# Mutations in a nanobody designed against an L-shaped tail fiber protein

The target is the L-shaped tail fiber protein of an unclassified Yonginvirus.

Target sequence: MSILQHSKGATFNYVFDIPDTIGNGFFRKWKATAQIRKANNNLPSGMIAQLQCYWTNESTTKQLVLSHDLTDNWPVGLAEFDVLFESVDGQSMRSSIMPVQIVRGVTQR

Starting nanobody, numbered sequentially along the chain: EVQLVESGGGLVQPGGSLRLSCAASGVISSDDLAGWFRQAPGKGREFVATHARFGGRGRTNYADSVKGRFTISRDNAGNSVYLQMNSLRAEDTAVYYCLFVPLRGLLSPDLKEYWGQGTQVTVSS

Here is the predicted structure of the unmutated complex.
């Protein structure tokens, strides 16, 4: 069992790989959105950030990059994120929930 | 559980045609991806063609190397997928594997993939 770690204050960056059987353009023209939240918290106060989402190659839709530049104010503790994919005709799919442990940084600016 | 039976492989001369069939038995999701991958000797498994069934709509996708020569189709009633292969070339020689992937609104790294045992296609001059 492994849980992602993120040091608050660093750029958050995660590459979500679509399985090879699907990552052959399946998500072309789909909208991908992602949020990171305090674990098990769907209240507005649980929202940590809206993540940027973009494909490294929009033709293959194989690798989706999730990122957020400013994480200095992220709360230490267990958080989680997922991806919501929405098609132009109103269909949706979700990734698995990805847990992440947010930890403090030691080196200060 | 889903069981897949492929058929239609064989030996054919360049320029010839074959039709591969894959019949799925068992319960398959109403939304799924079905298709064909192939593996030539000493090479990795490569994408050939898929047909995604999602929200009642079909979407096909083909590898560049087979576009215009291969056609994927499905029998909605029988849970079967077919690959019509025309204008065959020596480089199409491979074991062809059918694939079914249920897509019931959840995408994860442990997505369940059902593979056939493969059918040999040999294109020999």
């Amino acid at each position: 069992m492994s849980i992602l770690q993120h040091s608050k204050g660093a750029t958050f960056n995660y590459v979500f790989d679509i399985p090879d059987t699907i990552g052959n353009g399946f998500f072309r023209k789909w909208k991908a959105t992602a949020q990171i939240r305090k674990a098990n918290n769907n209240l507005p106060s649980g929202m940590i950030a809206q993540l940027q989402c973009y494909w490294t190659n929009e033709s293959t839709t194989k690798q989706l990059v999730l990122s957020h530049d400013l994480t200095d104010n992220w709360p230490v503790g267990l958080a989680e994120f997922d991806v919501l994919f929405e098609s132009v005709d109103g269909q949706s799919m979700r990734s698995s929930i990805m847990p992440v442990q947010i930890v403090r940084g030691v080196t200060q600016r | 559980e889903v069981q897949l039976v492929e058929s239609g492989g064989g030996l054919v001369q360049p320029g010839g045609s074959l039709r591969l069939s894959c019949a799925a038995s068992g319960v398959i999701s109403s939304d799924d991806l079905a298709g064909w991958f192939r593996q030539a000797p000493g090479k990795g498994r490569e994408f050939v063609a898929t047909h995604a069934r999602f929200g009642g709509r079909g979407r096909t996708n083909y590898a560049d190397s087979v576009k215009g020569r291969f056609t994927i189709s499905r029998d909605n009633a029988g849970n079967s997928v077919y690959l019509q292969m025309n204008s065959l070339r020596a480089e199409d020689t491979a074991v062809y594997y059918c694939l079914f992937v249920p897509l019931r609104g959840l995408l994860s790294p442990d997505l369940k993939e059902y593979w056939g045992q493969g059918t040999q296609v040999t294109v020999s001059s």

Every structure and every effect on binding described here is a computed prediction, not a measurement.

Trial 1. Problem: With the starting nanobody as the parent sequence, what does F54S/E113L, in CDR2 and CDR3, do? Solution: It is predicted to impair binding severely. Binder Phe54 lies against target Trp30, Gln91 and Met93, while binder Glu113 hydrogen-bonds to target Thr21. The variant cannot be placed reliably on the target. Serine is too small to replace an aromatic ring, and leucine's side chain cannot hydrogen-bond, so either mutation could be responsible.

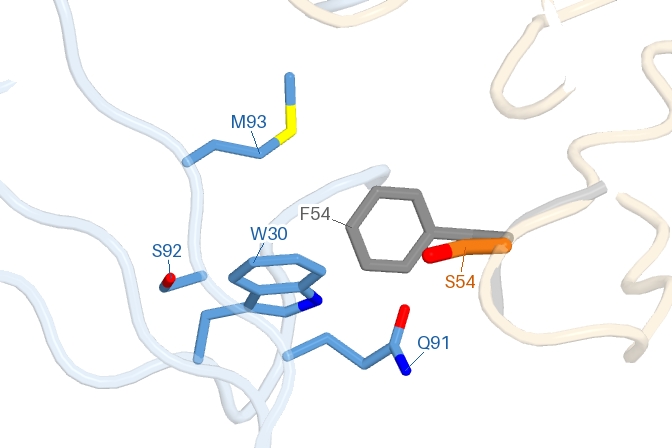
F54S on the parent's pose beside target Trp30, Gln91 and Met93, with the old side chain gray, the new one orange and target residues blue. Here and below, any dashes link polar atoms that lie close in one sampled model; the text follows the consensus of the predictions, so the two can differ.

Trial 2. Problem: How does F54Y/G105A, in the same two loops, fare? Solution: It is disfavored by the calculation. In the parent sequence, Phe54 meets target Trp30 and Met93, and Gly105 forms a backbone-to-backbone hydrogen bond with target Arg94. The variant has no dependable binding geometry. The tyrosine hydroxyl may suit its largely nonpolar neighbors poorly, or alanine may restrict the loop's shape.

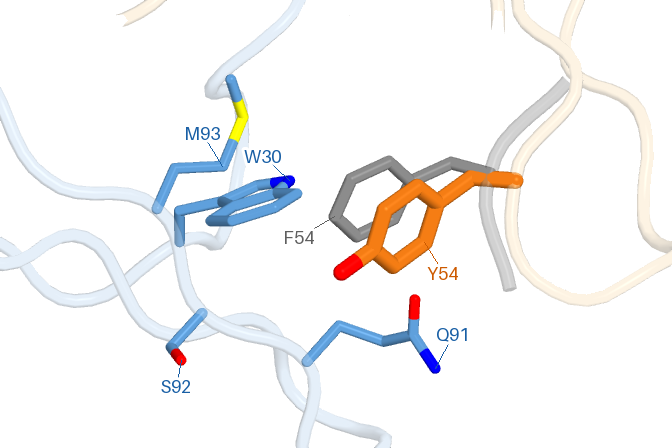
F54Y on the parent's pose, near target Trp30, Gln91 and Met93.

Trial 3. Problem: What follows from L106F/S108T in CDR3? Solution: The pair is predicted to be harmful. Binder Leu106 only grazes the target stretch from Met93 to Ser96, and binder Ser108 brushes target Ser96. These faint contacts explain little, and the variant's placement is too uncertain to show whether the larger side chains crowd the site.

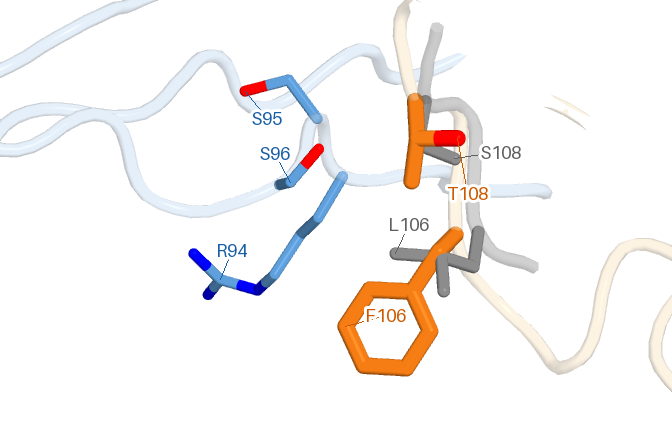
L106F/S108T with target Arg94, Ser95 and Ser96.

Trial 4. Problem: What is the effect of L33P in CDR1? Solution: It is predicted to improve binding and joins the parent sequence. Leucine only skims target Thr21, Ile22 and Phe26, whereas proline nestles against Thr21 and Ile22. The nanobody shifts: its Thr50 gains a hydrogen bond to the target Thr21 backbone and contact with Phe26, and its Phe37 moves from target Thr21 to Asp20. Binder Arg57 loses a salt bridge to target Asp89, and binder Phe54 leaves target Gln91. The compact, rigid proline probably lets the target loop sit more snugly.

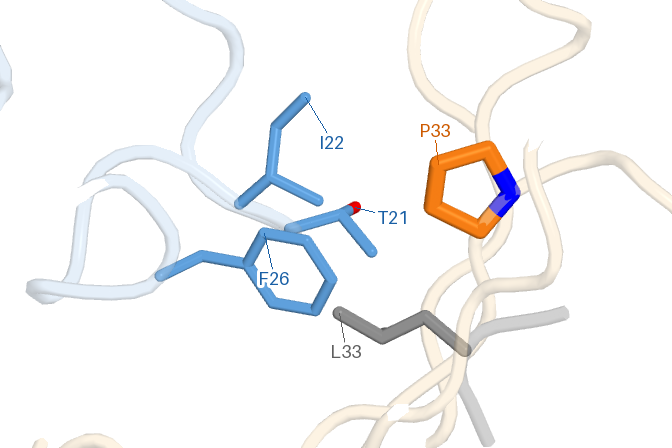
L33P with target Thr21, Ile22 and Phe26.

Trial 5. Problem: How does the new parent sequence respond to R57S in CDR2? Solution: The mutation is predicted to be damaging. Binder Arg57 now hydrogen-bonds to target Gln91 through its own backbone, which serine could also do, yet no convincing complex emerges. That contact does not explain the result.

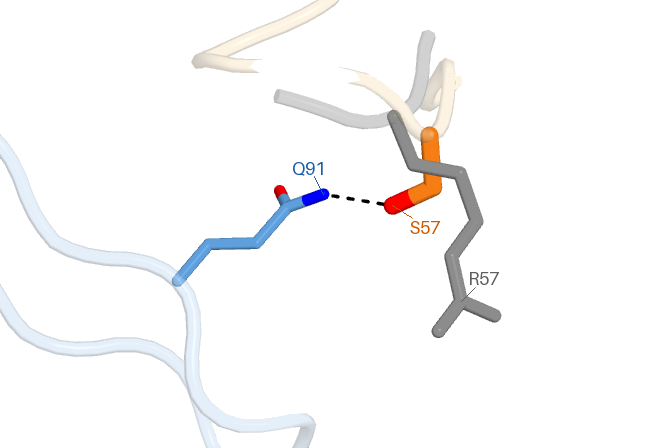
R57S with target Gln91.

Trial 6. Problem: What does R59K/L103R, in CDR2 and CDR3, do? Solution: It is strongly disfavored by the calculation. Binder Arg59 lies along target Phe26, Trp30 and Gln91, forms a salt bridge with Asp89 and hydrogen-bonds to Gln91. Binder Leu103 touches target Met93. The variant's contacts cannot be assigned. Lysine keeps the charge but lacks arginine's flat, hydrogen-bonding guanidinium group, while L103R brings charge to a hydrophobic contact. Either change could account for the loss.

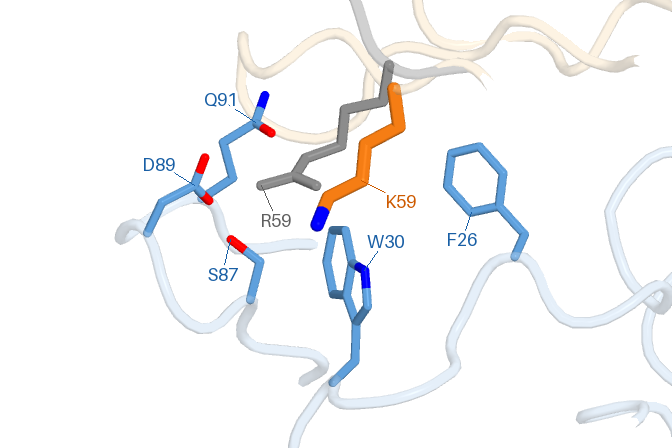
R59K on the parent's pose, among target Phe26, Trp30, Asp89 and Gln91.

Trial 7. Problem: What happens with P33L/R57G, in CDR1 and CDR2? Solution: It is predicted to impair binding. Binder Leu33 keeps contact with target Ile22 but not Thr21, and binder Gly57 only brushes target Gln91, without the backbone hydrogen bond. Binder Thr50 loses its contacts with target Thr21 and Phe26, although binder Arg104 gains a backbone hydrogen bond with target Ser96. This looks like trial 4 being undone, but R57G may also contribute.

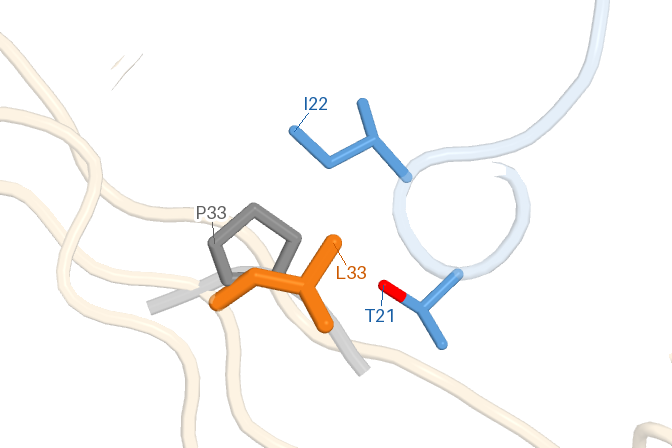
P33L with target Thr21 and Ile22.

Trial 8. Problem: How does R53L in CDR2 fare? Solution: It is predicted to be very harmful. Binder Arg53 uses its backbone to hydrogen-bond with target Gln91, and the leucine variant finds no trustworthy position. The contact alone does not explain so large an effect, though arginine may support the loop's shape or charge balance.

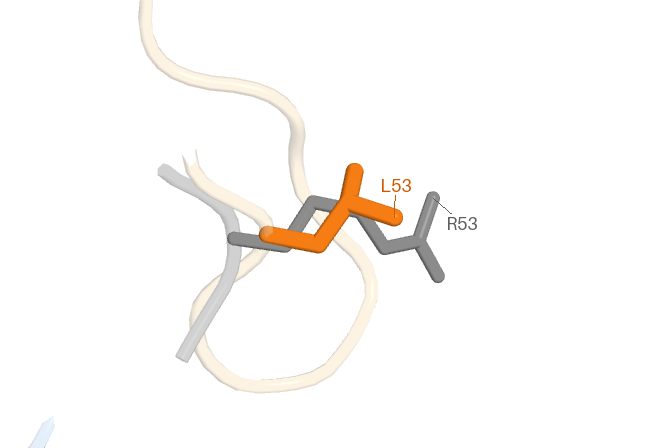
R53L, with no target residue near enough to draw.

Trial 9. Problem: What does R57G in CDR2 do alone? Solution: The calculation strongly disfavors it. The parent's backbone hydrogen bond to target Gln91 gives way to a complex too uncertain to interpret. Since serine is also disfavored here, arginine may help organize CDR2, and glycine may loosen it further. The penalty is milder alongside P33L in trial 7, so the effects are not simply additive.

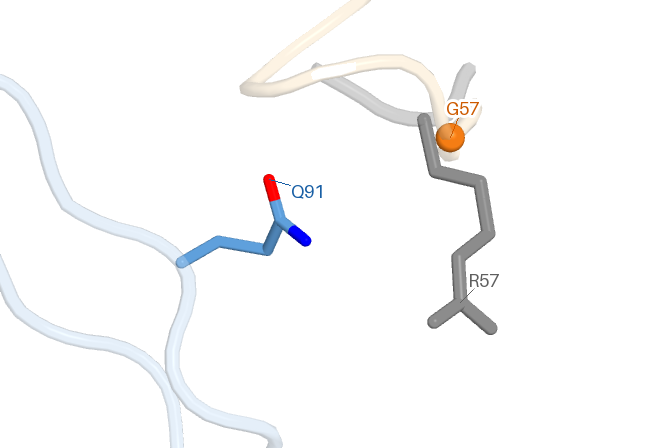
R57G with target Gln91.

Trial 10. Problem: What is the outcome of F54Y/R57G, both in CDR2? Solution: The pair is predicted to be highly damaging. Binder Phe54 now rests against target Phe26, Phe27 and Met93, while binder Arg57 bonds to target Gln91. No reliable arrangement is found for the variant. R57G alone carries a large penalty, so this trial says little about tyrosine.

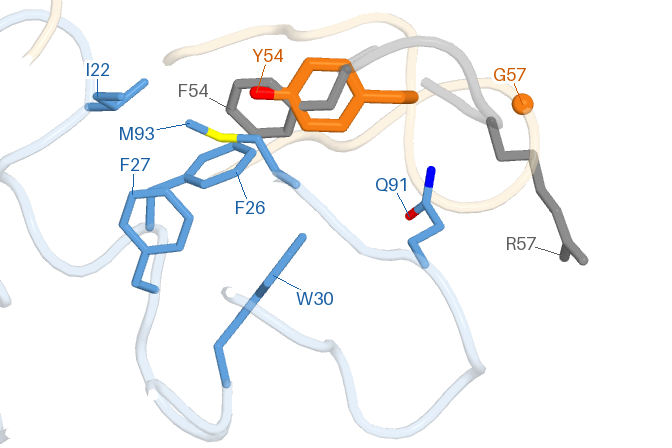
F54Y/R57G on the parent's pose, with target Phe26, Phe27, Gln91 and Met93.

Trial 11. Problem: What is the outcome of G55Q/G58A, also in CDR2? Solution: The pair is predicted to be advantageous and is carried forward. Neither glycine has a consistent target contact. Binder Gln55 now leans on target Gln91, while binder Ala58 still has no steady partner. Binder Phe54 gains a backbone hydrogen bond to target Gln91 as binder Arg57 loses its own, and binder Thr50 reaches target Ile22. Added contact or a stiffer loop could explain the gain, but neither mutation is tested alone.

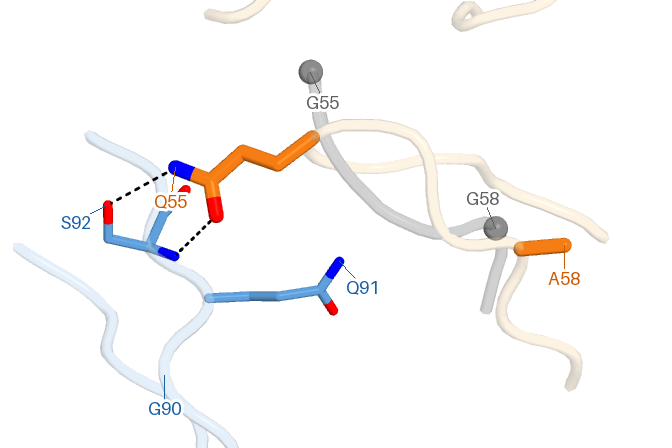
G55Q/G58A with target Gly90, Gln91 and Ser92.

Trial 12. Problem: What follows from P102D/G105V in CDR3? Solution: It is favored by the calculation, and both mutations enter the parent sequence. Binder position 102 has no persistent contact before or after, and position 105 trades a faint touch on target Met93 and Arg94 for one on Ser96. These contacts do not explain the gain, which may be indirect. Elsewhere, binder Thr50 gains a hydrogen bond to target Asn24 and binder Phe54 regains target Trp30 and Gln91, although binder Leu107 leaves target Pro19.

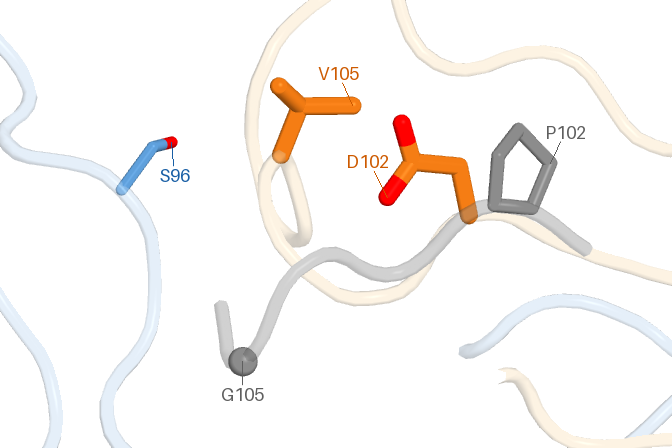
P102D/G105V near target Ser96, with the earlier binder laid onto the variant's pose.

Trial 13. Problem: How does A34P/A52V, in CDR1 and CDR2, fare? Solution: It is predicted to impair binding greatly. Binder Ala34 just reaches target Thr21, and binder Ala52 sits against target Phe26. The variant has no credible placement. Proline removes a backbone hydrogen-bond donor and may distort the fold, while branched valine may crowd the target's ring. The trial cannot separate the two.

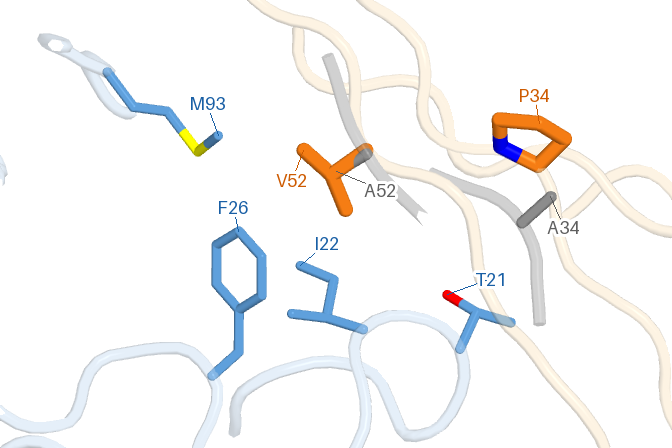
A34P/A52V with target Thr21, Ile22, Phe26 and Met93.

Trial 14. Problem: What does L106T/L107I in CDR3 do? Solution: It is predicted to be very harmful. By now binder Leu106 contacts target Ile18, Pro19, Phe85, Met93 and Ser95, and its backbone hydrogen-bonds with Ser96. Binder Leu107 meets target Phe16, Ser95 and Met98. The variant's contacts are unresolved. Threonine offers this largely hydrophobic patch less nonpolar surface, and both new side chains branch next to the backbone, which may spoil the fit.

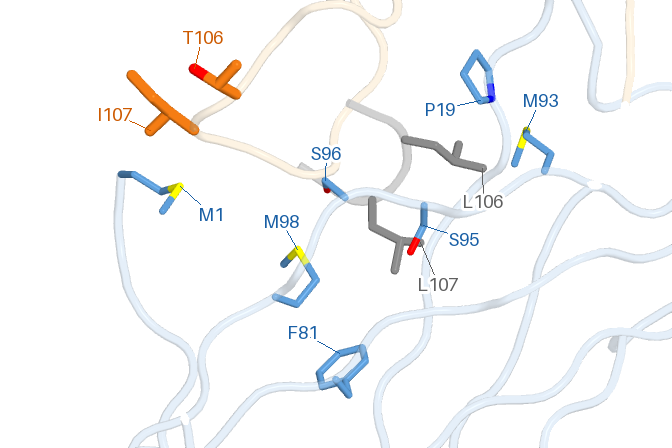
L106T/L107I on the parent's pose, with target Pro19, Met93, Ser95, Ser96 and Met98.

Trial 15. Problem: What happens with P33H/L111F, in CDR1 and CDR3? Solution: It is strongly disfavored by the calculation. Binder His33 and Phe111 keep their predecessors' partners, target Ile22 and Pro19 respectively, but the nanobody moves. Its Thr50 loses the hydrogen bond to the target Thr21 backbone, its Phe47 leaves target Asn24, and its Phe37 slips from target Asp20 to Thr21. One or both larger rings may displace the binder, and new contacts from its Arg57 and Arg59 apparently do not compensate.

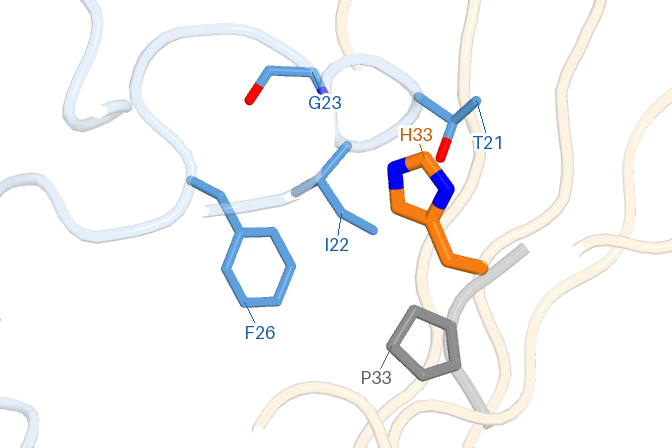
P33H with target Thr21, Ile22, Gly23 and Phe26.

Trial 16. Problem: What is the effect of L107E in CDR3? Solution: It is predicted to be severely damaging. Binder Leu107 lies against target Phe16, Ser95 and Met98, and with glutamate no well-defined complex is found. The likely reason is the cost of stripping water from a carboxylate on a mostly nonpolar surface.

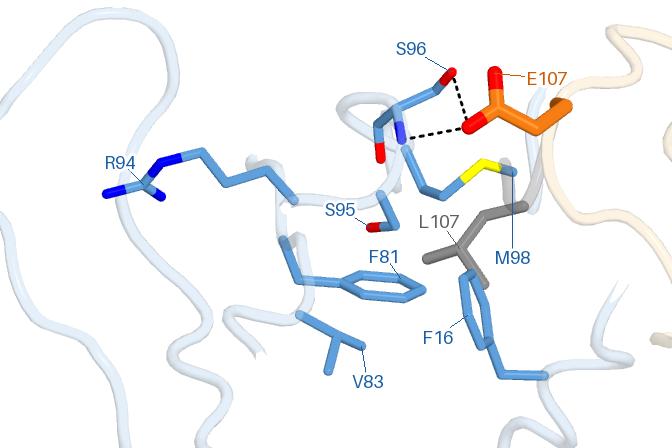
L107E with target Phe16, Phe81, Val83, Ser95 and Met98.

Trial 17. Problem: How does R59S in CDR2 fare? Solution: It is predicted to impair binding sharply. Binder Arg59 covers target Phe26 and Trp30, pairs its charge with Asp89 and hydrogen-bonds to Gln91. The variant cannot be positioned with confidence. Short, neutral serine probably cannot span these partners, and this single mutation shows that the position matters to the prediction in its own right.

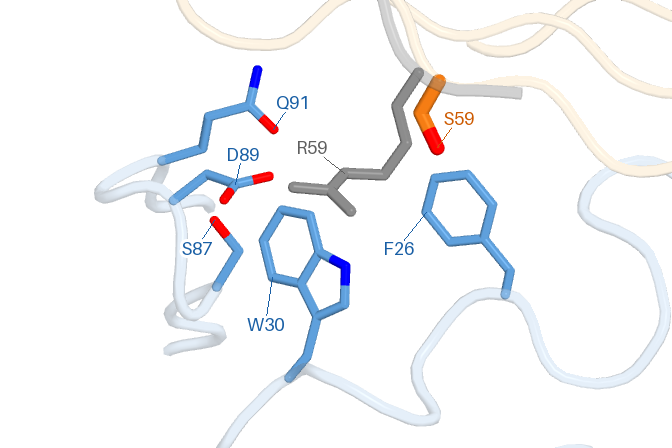
R59S with target Phe26, Trp30, Asp89 and Gln91.

The best design is the one from trial 12, carrying L33P/G55Q/G58A/P102D/G105V. The calculation strongly favors it over the starting nanobody, and its interface is predicted with moderate confidence.

Final sequence: EVQLVESGGGLVQPGGSLRLSCAASGVISSDDPAGWFRQAPGKGREFVATHARFQGRARTNYADSVKGRFTISRDNAGNSVYLQMNSLRAEDTAVYYCLFVDLRVLLSPDLKEYWGQGTQVTVSS

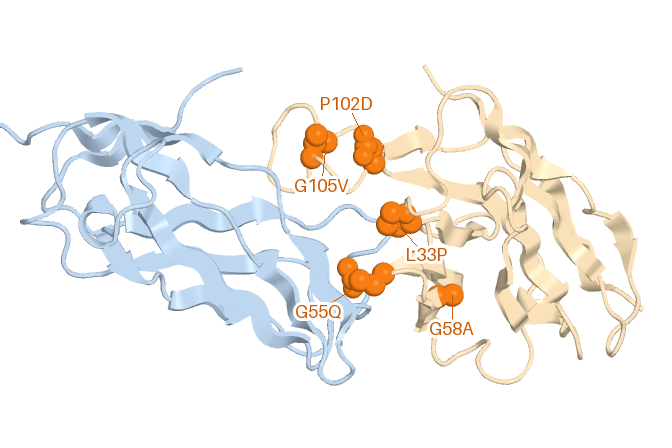
The whole final complex, with the target pale blue, the binder pale orange and side chains that differ from the start as orange spheres.

The predictions favor a binder that engages three areas of this target. Against the target loop from Pro19 to Asn24, they prefer compact proline at binder position 33, accompanied by hydrogen bonds from binder Thr50, Asn61 and Glu113. Around target Phe26, Trp30, Asp89 and Gln91, they favor arginine at binder position 59, which combines reach, a flat face and positive charge. Binder Arg53 and Arg57 are also preferred, for less clear reasons. Small Ala52, aromatic Phe54 and polar Gln55 complete this side of the binder, though their support comes only from paired mutations. On the hydrophobic surface that includes target Phe16, Ile18, Phe85, Met93 and Met98, the favored design places leucines at positions 103, 106 and 107, with the clearest evidence for 107.

The predictions argue against shortening binder Arg57 or Arg59, putting leucine at 53 or placing negative charge at 107. Less directly, they discourage extra bulk at 33, 52 and 111, proline at 34, and polar or charged replacements at 54, 103 and 106. G55Q/G58A and P102D/G105V are best kept as pairs, since that is how they are predicted to be helpful.